# Fitting a minibinder to a nucleoside 2-deoxyribosyltransferase

A tyrosine projects from one helix of this target, offering both an aromatic ring to pack against and a hydroxyl to hydrogen-bond with. The protein is the nucleoside 2-deoxyribosyltransferase of Candidatus Magasanikbacteria, possibly just one domain of it, and the 76-residue binder meets it with two helices and a C-terminal loop. All structures and binding outcomes here are computed rather than measured.

Target: MNIQFLASTKGGRELHKTYRDIVSLLETYGTVHGKHLTETSLTVHGETSLSSTAILDREIATLAHADLIVAEVTTPSLGVGYLIAIAVEKKKQVLCFYQGEHTDKLSAIIRGNDAIQLHLYKTREDIQHILETEI

Starting binder: HKGKEEDEEEEEMMQEIAYAMLMMLARIRSLLDEAKEEGDEEKAKIIEKALRELEKKAFAFFDNDGFGLEAAAAQQ

Backbone model:
């Protein structure tokens, strides 16, 4: 099973721990792409839109081969949103995690999309249980 | 105007508009994929050219901080 993990690089240190938790759990189910999002070292963006286009193409190609898309969507990201939208159009299974007790601040387009399996979580154990149920 | 509350509502509205635009781009990309599957190379070239221009404008317009794509680019 090929799994694509998506998350914002601006999630902060506590969310980066959660990204690591999600990736480690996903690795028990298959090969995980996008593990660079768990890195503690971030670099400043300095590239042109043309470089962004080439990177987008690479991410879309990886996503096209994935059997499952897993996204952590607590921190908004346009790139993550675009890749989720592409995954939905390709009819991939999309599983989204949002930290907290309610999704009032999450985009209504994501909340209202029946093709997305959206779950709230607080702990690693919540994530583990959701994965056991949905995968 | 209530200041902080109105700033949050405006930010949420702009995010909703951005996601709506990205959903439209994803649909256009699906049309590109369909043209390629049909073997219609002329149609695929037209759609791909339009998609490239729209993607460039969308990312330049929305300030793409926080994209996983940008983090990957910066590591090169």
């Amino acid at each position: 099973m090929n799994i694509q993990f998506l998350a914002s690089t601006k999630g902060g240190r506590e969310l980066h721990k959660t990204y690591r938790d999600i990736v480690s759990l996903l690795e028990t189910y298959g090969t995980v792409h996008g593990k660079h999002l768990t890195e503690t070292s971030l670099t400043v963006h300095g590239e042109t839109s043309l470089s962004s286009t080439a990177i987008l193409d690479r991410e879309i190609a990886t996503l096209a081969h994935a059997d499952l898309i897993v996204a952590e969507v607590t921190t908004p990201s346009l790139g993550v949103g675009y890749l989720i939208a592409i995954a939905v159009e390709k009819k991939k299974q999309v599983l989204c995690f949002y930290q907290g007790e309610h999704t009032d601040k999450l985009s209504a387009i994501i909340r209202g999309n029946d093709a997305i399996q959206l779950h709230l979580y607080k702990t690693r154990e919540d994530i583990q249980h959701i994965l056991e149920t949905e995968i | 105007h209530k200041g902080k509350e109105e700033d949050e509502e405006e930010e949420e509205m702009m995010q909703e508009i951005a996601y709506a635009m990205l959903m439209m781009l994803a649909r256009i990309r699906s049309l590109l994929d369909e043209a390629k599957e049909e073997g219609d190379e002329e149609k695929a070239k037209i759609i791909e050219k339009a998609l490239r221009e729209l993607e460039k404008k969308a990312f330049a317009f929305f300030d793409n901080d926080g994209f996983g794509l940008e983090a990957a680019a910066a590591q090169q």

That tyrosine is target Y82. Each step makes replacements in the baseline, meaning the best binder so far.

## Step 1: K56M, N64Y, F67K, A73L

In helix 2, K56 grazes target T53 and N64 has no steady partner. In the loop, F67 rests on target S77 and G79, and A73 brushes target I55. The variant is predicted to bind about as strongly as the baseline, which stays.

The pose shifts and L73 packs on target S52 and L56, but K67 sits near the like-charged target K10. Gains and losses may cancel.

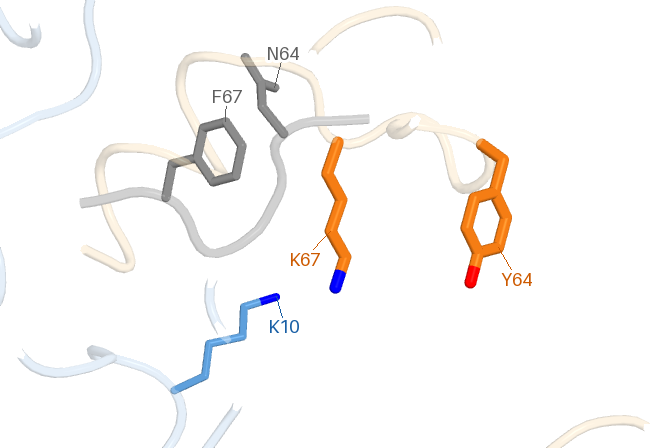
F67K and N64Y near target K10, with the old binder laid onto the new pose, old side chains gray, new ones orange and target residues blue. Only one of the repeated predictions is pictured each time, with dashes for its possible hydrogen bonds; only those that persist from model to model count as bonds in the text.

## Step 2: E12L

E12, in helix 1, only skims target K105. The binder bearing leucine is expected to engage the target about as tightly as the baseline, so E12 remains.

L12 is just as peripheral, which probably explains why removing the charge matters little.

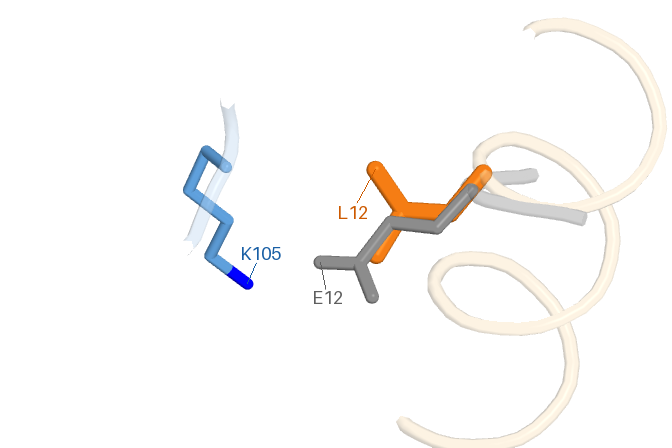
E12L beside target K105.

## Step 3: E70D

Loop residue E70 has no lasting target contact. After shortening it to aspartate, modelled binding moves neither up nor down, and the baseline holds.

D70 grazes target V44 in a shifted pose. Binder A18 gains packing on target L78 while binder L69 loses it on target L56, possibly an even trade.

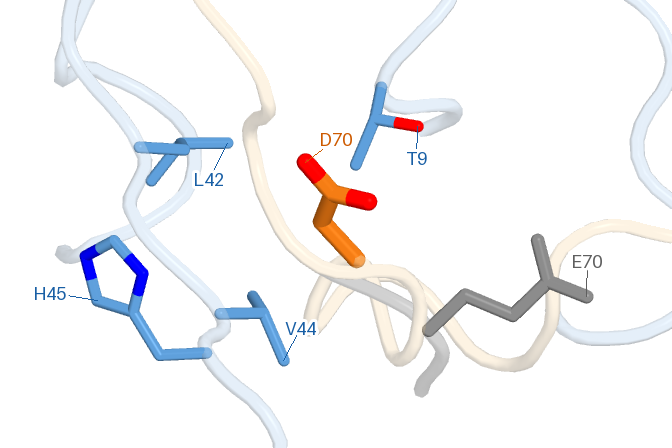
E70D with target T9, L42, V44 and H45.

## Step 4: L25G

Consider L25, which packs from helix 1 onto target Y82. Glycine makes no real difference to predicted binding and is not adopted.

G25 hardly reaches the ring, but the binder resettles, with A18 on target L78 and F59 on target G79. These contacts may compensate for the missing side chain.

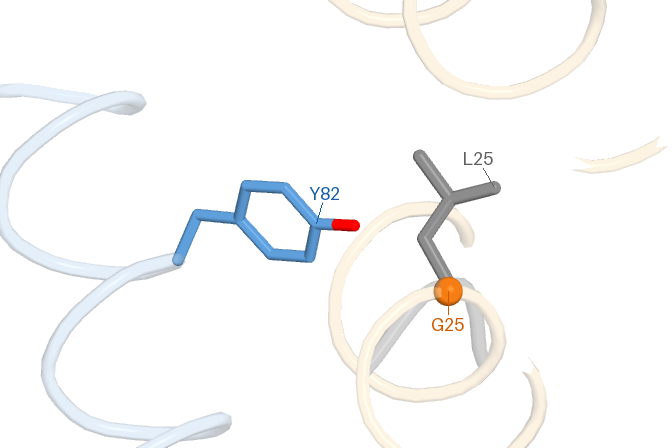
L25G next to target Y82.

## Step 5: L22A

L22, in helix 1, lies against target L78 and Y82. The alanine variant is predicted to bind more strongly and becomes the baseline.

A22 packs on target G81 and Y82. Binder E12 gains a salt bridge to target K105, and binder Q15 a hydrogen bond to the backbone of target S107, although binder D33 loses its bridge to target K90. Glycine leaves the target's helix backbone exposed, and a methyl group plausibly nestles there better than leucine does.

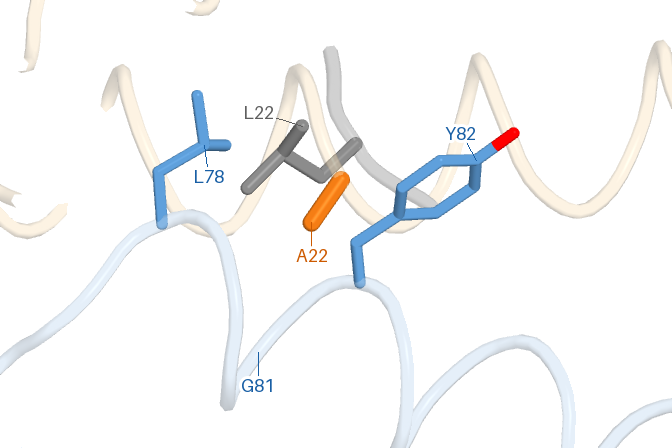
L22A with target L78, G81 and Y82.

## Step 6: A71G

Loop residue A71 brushes target I55. With glycine, the binder is modelled to hold on about as tightly as the baseline, so alanine stays.

G71 makes only glancing contact with target A7 and V80, suggesting that the methyl contributes little in this pose.

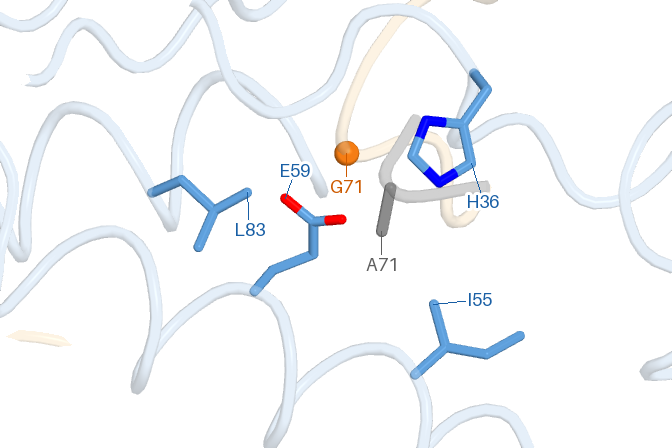
A71G with target H36, I55, E59 and L83.

## Step 7: E16Y, R27L, R29I, A72N

In helix 1, E16 hydrogen-bonds to target S107 and the backbone of A108, while R27 skims target E89. Binder R29 lies across target I60 and I86 and hydrogen-bonds to Y82. Loop residue A72 grazes target H36 and I55. Predicted binding falls sharply, and the set is dropped.

The variant has no reliable placement, so new contacts cannot be read. Losing the hydrogen bonds of E16 and R29 is a plausible cause, but no replacement is isolated.

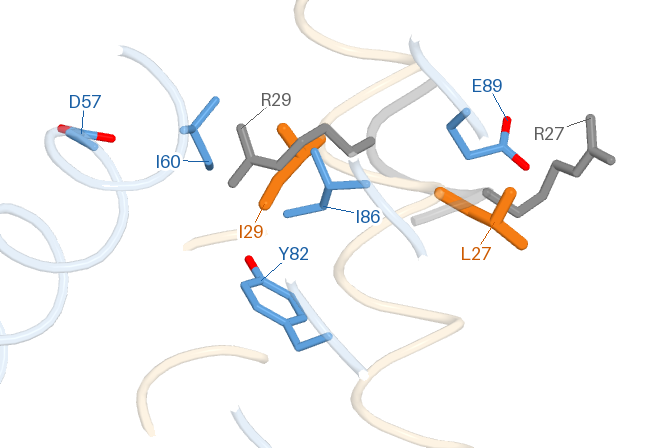
R29I and R27L with target D57, I60, Y82, I86 and E89.

## Step 8: M23F, G68P, L69T, A72V

Take M23 in helix 1, which packs on target A85 and I109. In the loop, the G68 backbone hydrogen-bonds to target S77, L69 rests on target L56 and G79, and A72 brushes target H36 and I55. The set helps predicted binding and carries forward whole.

F23 covers the same hydrophobic patch as methionine. In a shifted pose, P68 packs on target H36 and E59, T69 grazes target T43, and V72 has no steady partner. A ring may fill the patch better and proline may stiffen the loop, but the credit belongs to the group.

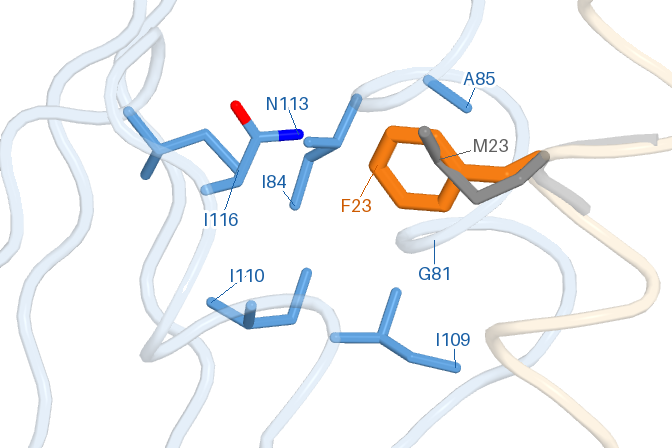
M23F with target residues including A85, I109 and I110.

## Step 9: A73G

Loop residue A73 has no stable target contact in this baseline. The glycine variant is computed to bind about equally well and is set aside.

The pose moves, but G73 finds no partner either, so there is apparently little to gain or lose.

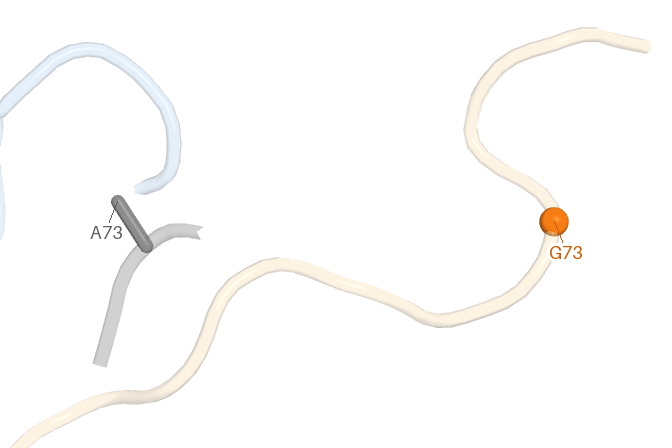
A73G, with the old binder laid onto the new pose and no target residue close enough to draw.

## Step 10: Y19L, L51F, F59E, E70Y

Y19, in helix 1, packs on target G81, S107, I109 and I110. In helix 2, L51 skims target Y82, and F59 covers target L78, G79 and Y82. Loop residue E70 has no regular partner. This binder is predicted to engage far less tightly, and the baseline stands.

L19 no longer reaches target S107, E59 makes no steady contact, and F51 and Y70 add no packing. The pose shifts, and binder E8 and Q15 lose their polar links to target K105. Removing the aromatic rings at 19 and 59 likely costs most, particularly with a charge replacing F59 at a nonpolar patch, though neither is tested alone.

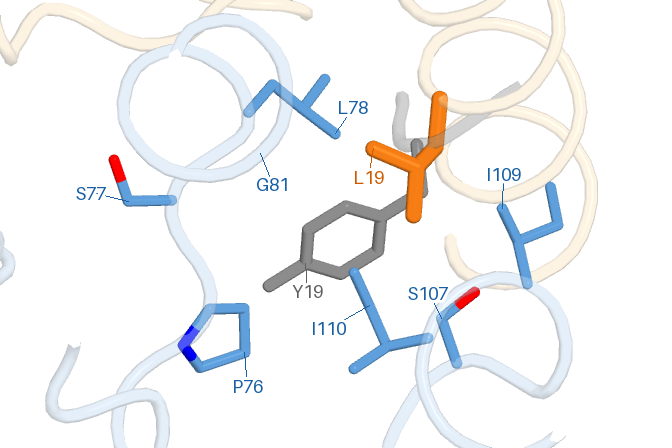
Y19L with target residues including G81, S107, I109 and I110.

## Step 11: D33Y

D33, in helix 1, is only loosely in touch with target K90. Tyrosine leaves modelled binding level and is not kept.

In a shifted pose, Y33 merely grazes target I60 and K90, probably too far out to bury its ring.

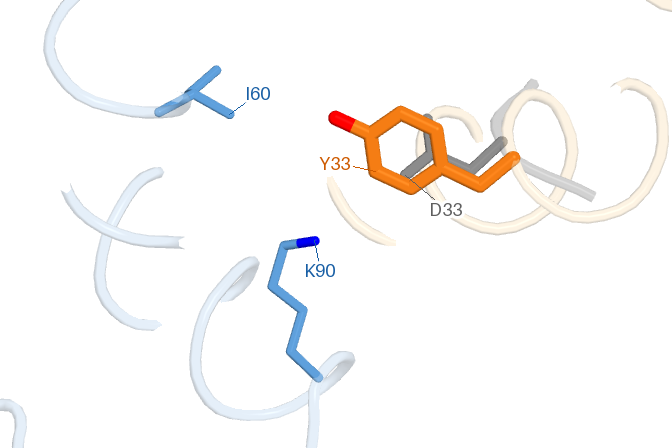
D33Y near target I60 and K90.

## Step 12: A18Y, S30N, N64S, G66L

In helix 1, A18 brushes target L78 and S30 hydrogen-bonds to target E89. N64, in helix 2, hydrogen-bonds to target S77, and loop residue G66 skims target S77 and V80. The replacements hurt predicted binding and are discarded.

Y18 packs on target P76, S77 and L78, and L66 on target G79, but N30 and S64 lose their predecessors' hydrogen bonds. The added packing may not repay that loss.

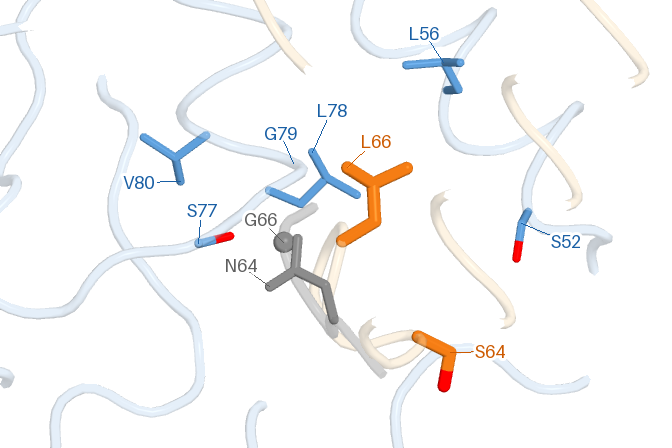
G66L and N64S with target residues including S77, G79 and V80.

## Step 13: E12Q

E12 now forms a salt bridge with target K105. The glutamine variant is expected to bind about as strongly, so glutamate stays.

Q12 packs on that lysine in a shifted pose. As with leucine earlier, the charge looks dispensable, perhaps because water weakens a salt bridge at the rim.

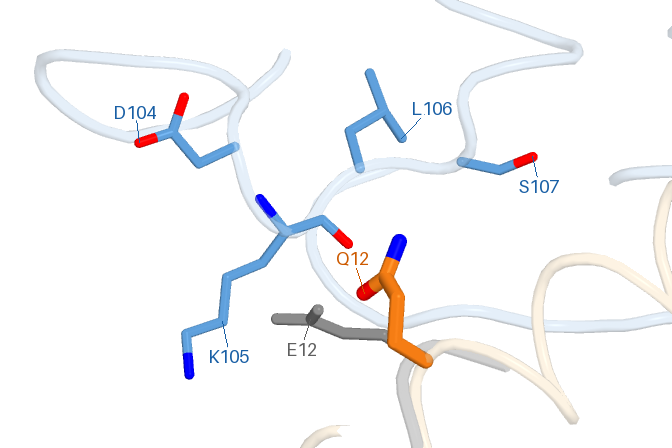
E12Q with target D104, K105, L106 and S107.

## Step 14: T69L

Loop residue T69 grazes target T43. With leucine restored, the binder's predicted grip is much the same, and threonine remains.

The pose shifts so that L69 packs on target S52 while binder F67 leaves target L56. This suggests that threonine is not essential to the gain in step 8.

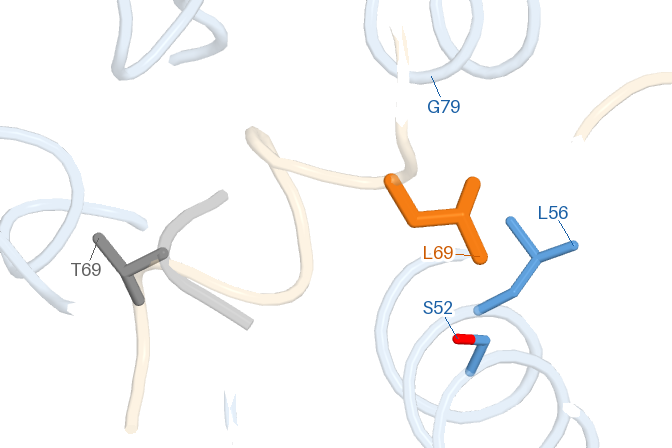
T69L with target S52, L56 and G79, the old binder laid onto the new pose.

## Step 15: E12S, E16A, R29K, D63T

In helix 1, E12 pairs with target K105, and E16 hydrogen-bonds to target S107 and A108. Binder R29 packs on target I60 and I86, hydrogen-bonds to Y82 and forms a salt bridge with D57. In helix 2, the D63 backbone hydrogen-bonds to target K10. Computed binding drops steeply, leaving the baseline in place.

No dependable pose emerges. As in step 7, both E16 and R29 are replaced, which makes them suspects without separating them. Alanine has no side-chain hydrogen bonds, and lysine keeps arginine's charge but lacks its broad guanidinium group.

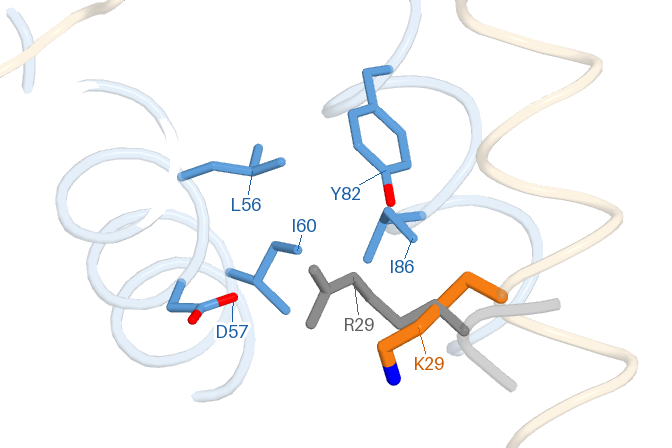
R29K with target L56, D57, I60, Y82 and I86.

## Step 16: E55M

Now to E55 in helix 2, which packs on target L56 and Y82 and hydrogen-bonds to that tyrosine. Methionine weakens predicted binding and is dropped.

M55 still packs on the ring, but the hydrogen bond is gone. Binder R52 also loses its salt bridge to target D57, and binder F59 slips from target Y82 onto L56. The carboxylate probably helps position helix 2 by holding the tyrosine hydroxyl.

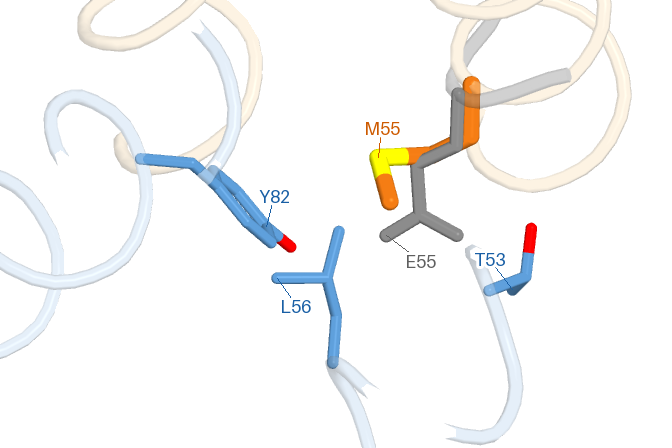
E55M with target T53, L56 and Y82.

## Step 17: D65S

D65, at the end of helix 2, hydrogen-bonds to target T9 and packs on target K10. The serine variant is predicted to bind more strongly and becomes the baseline.

S65 has no steady target contact, so its own contacts do not explain the gain. The pose shifts, binder F67 moves from target L56 to P76 and S77, and binder Y19 hydrogen-bonds to the backbone of target S77. Releasing the aspartate's hold may let the loop settle better.

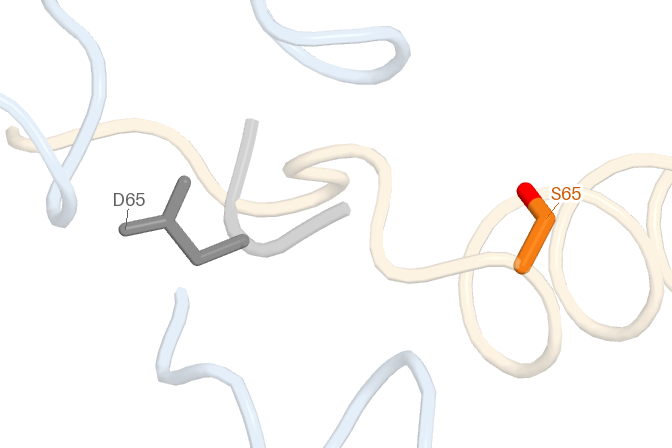
D65S, with the old binder laid onto the new pose and no target residue close enough to draw.

## The resulting design

The best design carries L22A, M23F, D65S, G68P, L69T and A72V. It is predicted to bind far better than the start, with a confidently modelled interface.

Final binder: HKGKEEDEEEEEMMQEIAYAMAFMLARIRSLLDEAKEEGDEEKAKIIEKALRELEKKAFAFFDNSGFPTEAVAAQQ

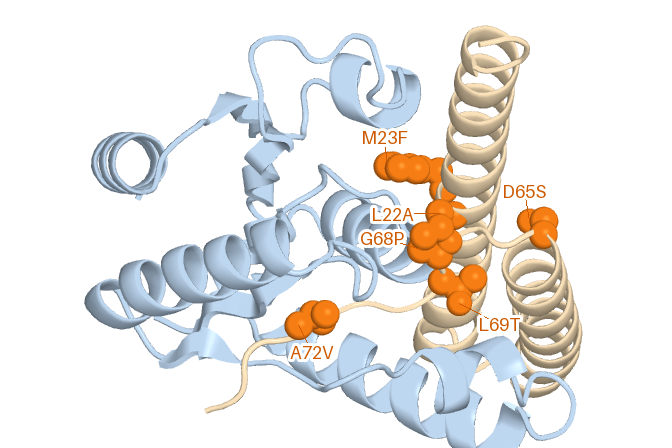
The final complex, with the target pale blue, the binder pale orange and side chains that differ from the start as orange spheres.

## What this target wants

The predictions favor close packing around target L78, G81, Y82, A85 and I109. On the binder, that means a small alanine at 22, aromatics at 19 and 59, and a large hydrophobic residue at 23. The evidence for 19, 23 and 59 comes from grouped replacements.

They also favor polar partners around that core. Binder E55 and R29 hydrogen-bond to target Y82, and binder E16 to target S107 and A108. Only E55 is tested alone, but replacing E16 and R29 together is best avoided, as is adding bulk at the expense of hydrogen bonds.

Serine is favored over aspartate at binder position 65. In the final model, the following loop makes backbone hydrogen bonds from P68, T69 and V72 to target L78, G79 and A7 respectively, though its placement varies between designs. Binder positions 12, 25, 33, 69, 70, 71 and 73 tolerate the single replacements tried, with no predicted gain.